# Mutating a minibinder against ribosomal protein bS6

The target was small ribosomal subunit protein bS6 from Chloroflexota.

Target sequence: MHKYELVCIIHPDLDEVAFNDSVEKIQGWIKELNGEVEKTDVWGRRRLAYPIKKQREGQYVLFTTSLPPTSVVGLEQNLRFLEPLMRHMITAVD

Starting binder sequence: GNYEIYYTPLDEEEKKYVKEIKDEVEEEVKKNKKERLKVKLYELILLFGPETGKEIFNALKNQ

This is the structural model for those sequences.
Amino acid sequence: MHKYELVCIIHPDLDEVAFNDSVEKIQGWIKELNGEVEKTDVWGRRRLAYPIKKQREGQYVLFTTSLPPTSVVGLEQNLRFLEPLMRHMITAVD
Amino acid sequence: GNYEIYYTPLDEEEKKYVKEIKDEVEEEVKKNKKERLKVKLYELILLFGPETGKEIFNALKNQ
Repeated sequence: MHKYELVCIIHPDLDEVAFNDSVEKIQGWIKELNGEVEKTDVWGRRRLAYPIKKQREGQYVLFTTSLPPTSVVGLEQNLRFLEPLMRHMITAVD
Repeated sequence: GNYEIYYTPLDEEEKKYVKEIKDEVEEEVKKNKKERLKVKLYELILLFGPETGKEIFNALKNQ
């Protein structure tokens, strides 16, 4: 188990229900990969420094999680299938 | 484990914007003495911009 930080930008047009569903999908994938979600920090809607997928805003959420290092590739692959997810970044915390 | 950072690839339009902030990114990174923190801050600013990238960096560092 290693500690990872996951930063996500989700499409600004998702309503509260659809946004929460996306967050729950990410949390579910982490758990399916034998991980644990230690913190989910919703920062909300923010202006982007530059357009991403033609959007000038995004909904930010930060996850602190524990995962087996061998599961990180699987998590990254799952995130690519989440259509409203415009950007993600996974970093290891030593 | 040397897997430090995984992220959504930048498209060509995003790369143009990133070039515009490159000097600012390098100035911010110089403030950190540890190489790992420099790399992390650099990527946060490239992906999220100088303001939000620094906010994320500081929020995560204090945990």

All structures and binding outcomes below were predicted by computer rather than measured.

## 1. T52M

Binder Thr52, in helix 3, hydrogen-bonded to target Arg46 and rested against target Tyr60. For T52M, the predicted outcome was a gain of affinity, and this mutant became the parent sequence.

Met52 lay against target Trp43, Arg46 and Tyr60. Its longer, flexible side chain probably covered this largely aromatic patch well enough to outweigh losing the threonine's hydrogen bond, along with one from the binder's Pro9 backbone to target Arg87.

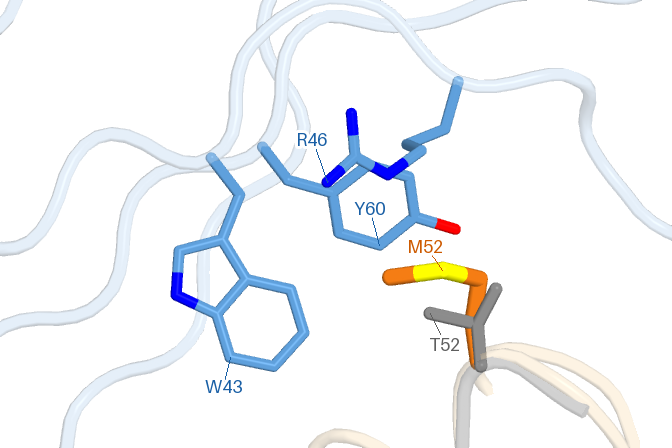
T52M, with the old side chain in gray, the new one in orange, and target Trp43, Arg46 and Tyr60 in blue. Each close-up shows one of several predicted models, with close polar atoms joined by dashes; the text follows the consensus of the predictions, so the two can differ.

## 2. L60H

Further along helix 3, binder Leu60 leaned on target Glu5. Computationally, the L60H mutant bound less well than the parent sequence, so leucine stayed.

His60 kept that contact and added a hydrogen bond to Glu5, and the binder's Pro9 regained its bond to target Arg87. The cost of stripping water from a polar ring may have exceeded what those bonds returned.

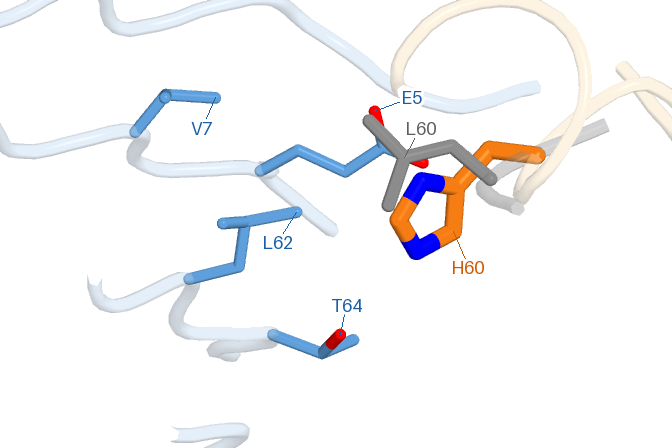
L60H beside target Glu5, Val7, Leu62 and Thr64.

## 3. Y6V

Tyr6, on the binder's strand, touched target Val72, Glu76 and Ile90 and paired with the backbone of Ile90. Going by the prediction, Y6V likely disfavored complex formation, and it was dropped.

Val6 preserved the backbone pairing and the Glu76 contact, but no longer packed against Val72 or Ile90. Valine generally suits a strand, so the trouble was presumably the loss of the ring's reach.

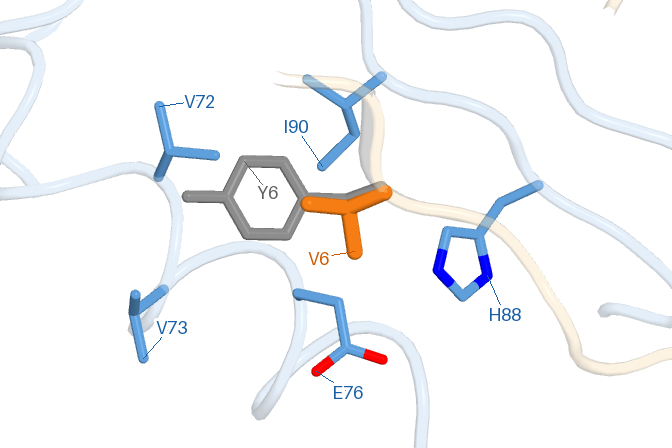
Y6V with target Val72, Val73, Glu76, His88 and Ile90.

## 4. L37D/V39A

Neither Leu37 nor Val39, in binder helix 2, had a lasting contact with the target. The prediction for L37D/V39A was essentially unchanged affinity, and the parent sequence stood. Asp37 and Ala39 did not engage the target either, which may be why they were tolerated.

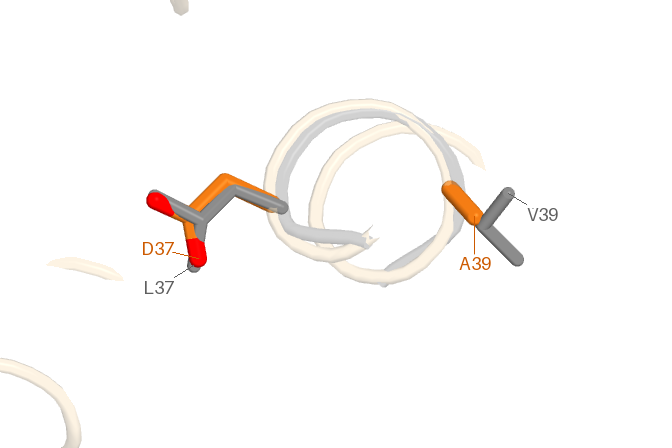
L37D/V39A, with no target residue near enough to draw.

## 5. N32V/E43N

Binder Asn32 sat in a loop without a persistent target contact, while Glu43, in helix 2, only grazed target Met89. In the computation, N32V/E43N bound more favorably than the parent sequence, and both mutations were carried forward alongside T52M.

Asn43 settled against Met89, whereas Val32 stayed out of the interface. Removing a charge beside a nonpolar side chain is a plausible explanation, but neither mutation was tried alone, so the credit belongs to the pair.

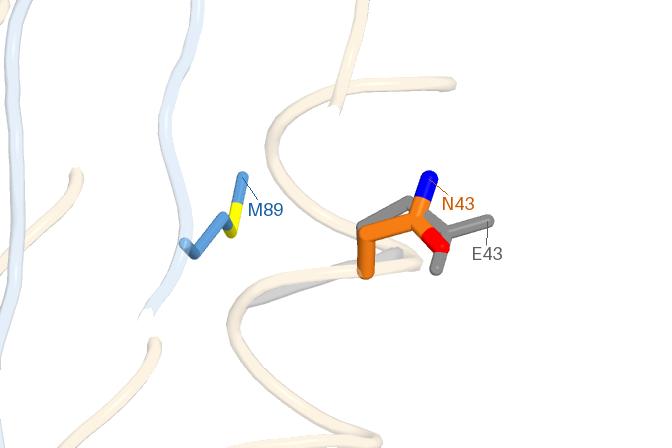
E43N next to target Met89.

## 6. E14D/K34S

Binder Glu14, in helix 1, lay against target Tyr50 and formed a salt bridge with target Arg87; binder Lys34, in a loop, had no regular target partner. As modelled, E14D/K34S likely left complex formation unaffected, and it was not kept.

Asp14 retained both contacts and hydrogen-bonded to Tyr50, while Ser34 remained unengaged. The backbones of binder Leu46 and Leu47 lost their bonds to Tyr50, with Leu47 bonding to Arg87 instead. Binder Tyr17 shifted from target Pro51 to Ala49, and binder Leu60 reached target Leu62. These exchanges apparently balanced out.

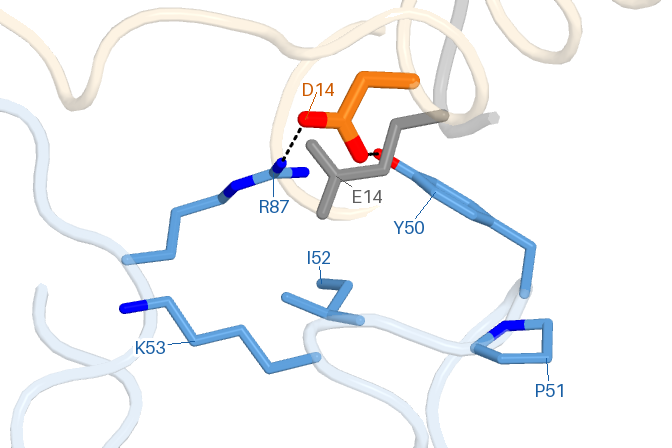
E14D from the double mutant, with target Tyr50, Pro51 and Arg87.

## 7. E14D

This mutant changed only binder Glu14, the partner of target Tyr50 and Arg87. For E14D alone, no real change in affinity was predicted, and glutamate stayed.

Asp14 held the salt bridge but lost the Tyr50 contact, and the binder's Leu47 backbone gained a bond to Arg87. This suggests that the negative charge mattered more here than side-chain length.

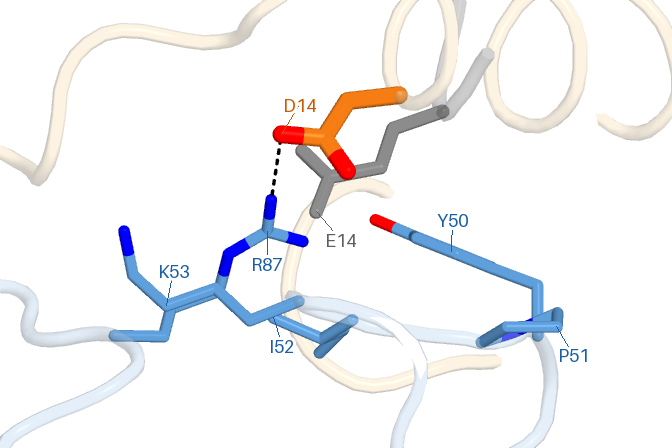
E14D alone, with target Tyr50, Pro51 and Arg87.

## 8. E4G

In the parent sequence, Glu4 on the binder's strand only brushed target Ile90, Thr91 and Ala92. The computed binding of E4G was comparable, and the mutation was left out. Gly4 made the same faint contacts, so the glutamate side chain probably contributed little.

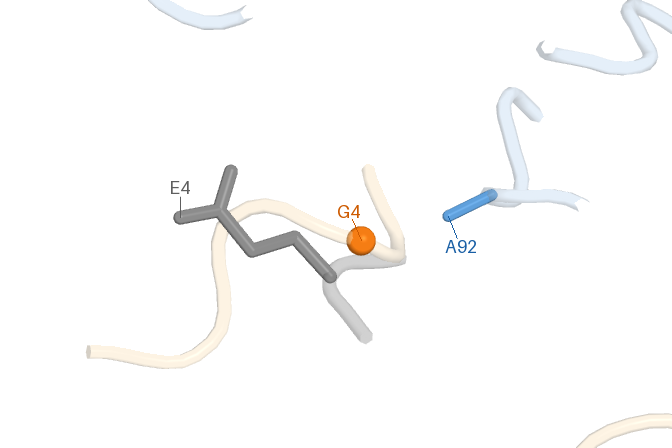
E4G near target Ala92.

## 9. E14K/K40N

Binder Glu14 touched target Tyr50 and paired with target Arg87, while binder Lys40, in helix 2, formed a salt bridge with target Glu5. By prediction, E14K/K40N likely disfavored complex formation strongly, and it was discarded.

Both salt bridges vanished. Lys14 still met Tyr50 and Arg87 but put a positive charge beside the arginine, and Asn40 merely skimmed target Met89 and Thr91. Binder Tyr17 also lost target Pro51. Disrupted charge pairing was the probable cause, though each mutation's share is unknown.

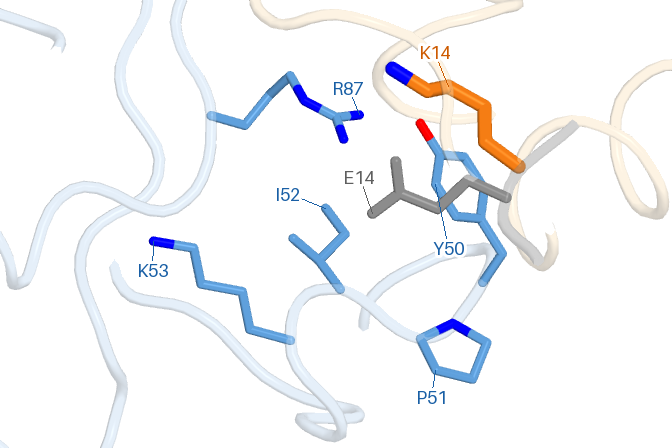
E14K with target Tyr50, Pro51, Lys53 and Arg87.

## 10. L47E

Binder Leu47, in helix 2, nestled against target Arg87 and Met89, with its backbone hydrogen-bonded to target Tyr50. The predicted outcome of L47E was a large loss of affinity, so leucine was retained.

Glu47 kept those contacts and even added a salt bridge to Arg87. Most likely, that bridge could not repay the cost of confining a carboxylate beside Met89, in a spot suited to a hydrophobic side chain.

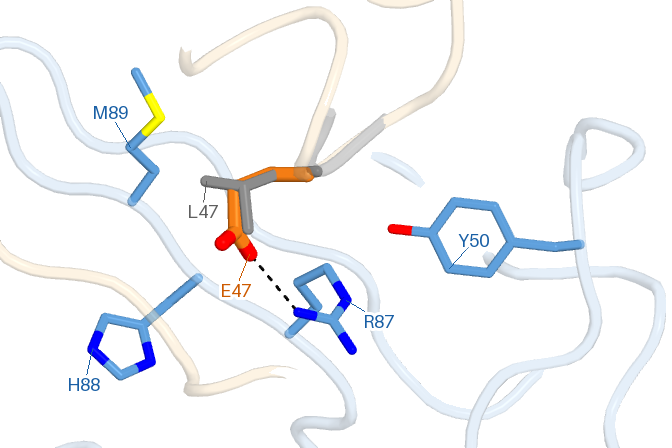
L47E among target Tyr50, Arg87, His88 and Met89.

## 11. E55K

Binder Glu55, in helix 3, rested on target Trp43 and formed a salt bridge with target Arg46. Computationally, E55K bound about as well as the parent sequence, which remained in place.

Lys55 still touched Trp43 despite the like charge of Arg46 nearby, and binder Leu60 picked up target Leu62. The original bridge may have been worth little, as is common when water can screen the charges.

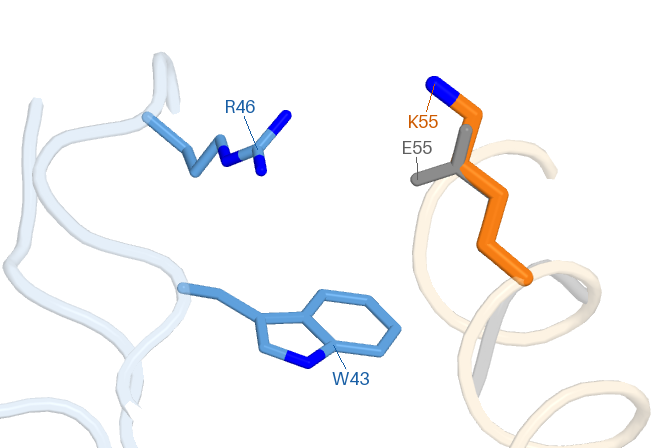
E55K beside target Trp43 and Arg46.

## 12. N43S/L44Y

Asn43 and Leu44, in binder helix 2, both contacted target Met89. The modelling indicated that N43S/L44Y likely hindered complex formation, and neither mutation was adopted.

Both new residues still touched Met89. Tyr44 added hydrogen bonds to target Glu5 and Thr91, binder Glu4 bonded to target Tyr4, and binder Leu60 met target Leu62. These contacts do not explain the loss, and either mutation could have caused it.

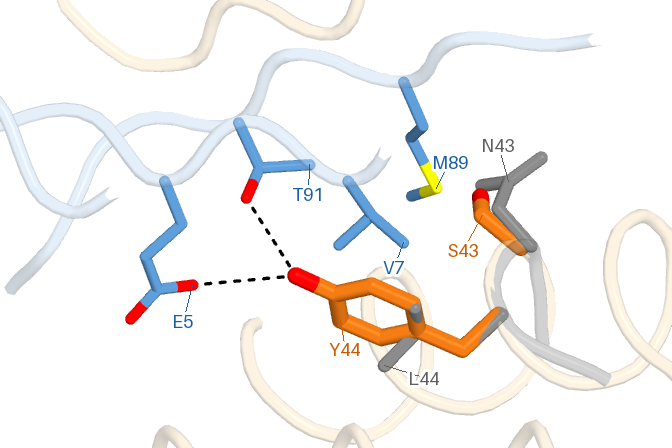
N43S/L44Y with target Glu5, Val7, Met89 and Thr91.

## 13. N2K

Asn2, in the binder's N-terminal loop, made only glancing contact with target Ala92. Predicted affinity was about the same for N2K, and it was set aside. Lys2 lightly touched target Asp94 instead, seemingly too loosely for the opposite charges to help.

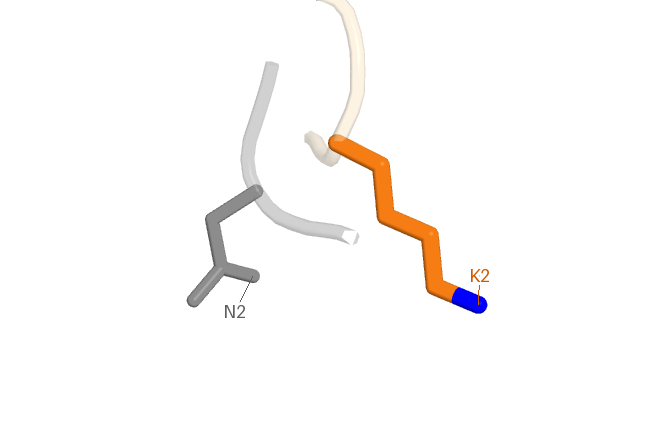
N2K, with no target residue within drawing range.

## 14. L10F/L47M

Binder Leu10, in a loop, grazed target Tyr50 and Arg87, while binder Leu47 sat against target Arg87 and Met89 and bonded to Tyr50 through its backbone. In the computation, L10F/L47M bound comparably to the parent sequence and did not replace it.

Phe10 made firmer contact with Arg87, and Met47 reproduced the leucine's interactions. Set beside L47E, this fits a preference for nonpolar side chains at position 47, although the two mutations could have offset each other.

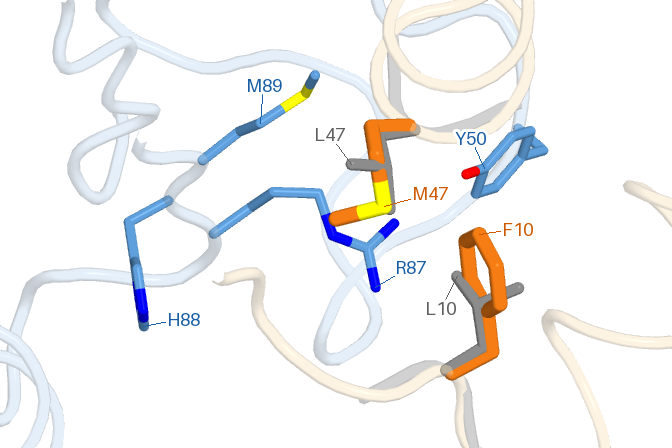
L10F/L47M with target Tyr50, Arg87, His88 and Met89.

## 15. D11T

Binder Asp11, in the loop before helix 1, had no consistent contact with the target. As predicted, D11T likely made little difference to complex formation, and it was not taken forward.

Thr11 found no target partner either. Elsewhere, the salt bridge from binder Arg36 to target Asp94 disappeared, hinting that it was dispensable.

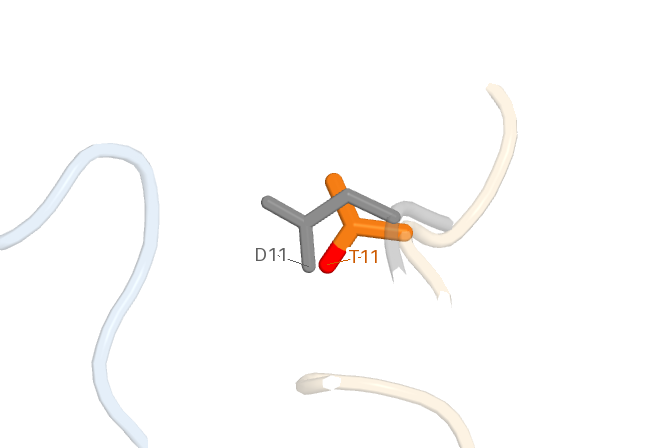
D11T, with no target residue close enough to show.

## 16. E14F/L44N

Binder Glu14 engaged target Tyr50 and Arg87, and binder Leu44 lay on target Met89. For E14F/L44N, the prediction was a steep drop in affinity, and the parent sequence was kept.

Phe14 touched Tyr50 but could not form the salt bridge, and Asn44 scarcely reached Met89. Among other shifts, binder Arg36 let go of target Asp94, and binder Tyr17 moved from target Pro51 to Ala49. Losing the charge pair at position 14, the nonpolar cover at 44, or both could account for the result.

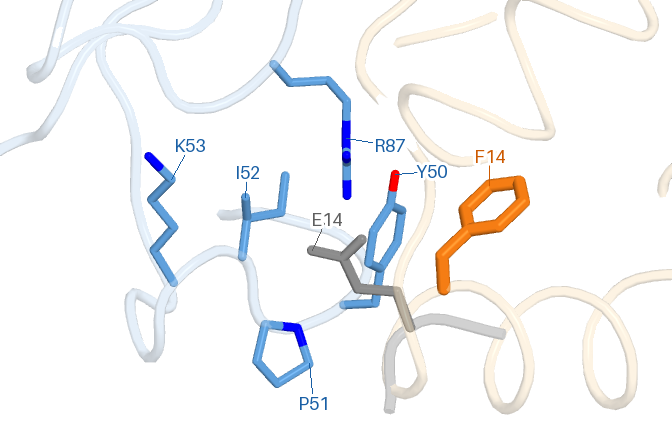
E14F near target Tyr50, Pro51 and Arg87.

## 17. E4Q

Binder Glu4 made only marginal contact with target Ile90, Thr91 and Ala92. Computationally, E4Q bound much like the parent sequence, and it was not retained. Gln4 skimmed the same residues, suggesting, as glycine had, that this position did not need a charge.

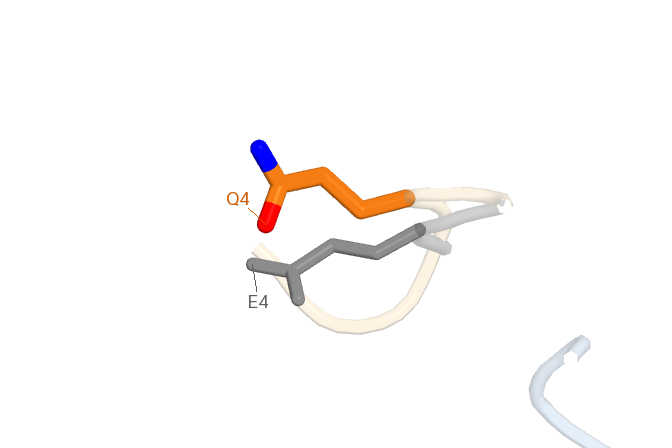
E4Q, with no target residue near enough to appear.

## What the predictions favor against bS6

The best design carried T52M/N32V/E43N. It was predicted to bind far better than the starting binder, and its interface was modelled with confidence.

Final binder sequence: GNYEIYYTPLDEEEKKYVKEIKDEVEEEVKKVKKERLKVKLYNLILLFGPEMGKEIFNALKNQ

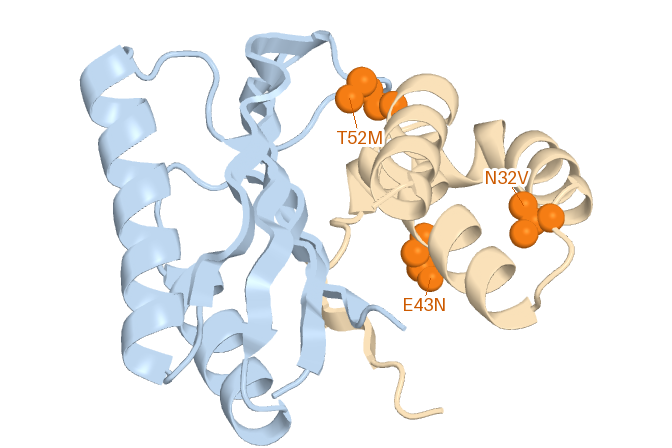
The final complex, with the target in pale blue, the binder in pale orange and the side chains changed by T52M/N32V/E43N as orange spheres.

The predictions favor hydrophobic cover over the target's sheet. That means methionine at binder position 52 for target Trp43, Arg46 and Tyr60, leucine at 60, and leucine or perhaps methionine at 47 for target Arg87 and Met89. Binder Phe48, never mutated, spanned target Val7, Ile9, Tyr60, Arg87 and Met89. Binder Leu44 and Asn43 also covered Met89, with Asn43 favored together with Val32.

Around that core, they favor a large ring such as binder Tyr6 against target Val72 and Ile90, and apparently an acidic residue at binder position 14 facing target Arg87. Binder positions 2, 4, 11, 34, 37, 39 and 55 tolerated the changes tried.

They argue against shrinking binder Tyr6, placing an acid at 47 or histidine at 60, combining Ser43 with Tyr44, or removing the acid at 14 along with Lys40 or Leu44. An added hydrogen bond or salt bridge was no guarantee of better predicted binding, especially where a leucine was given up to make it.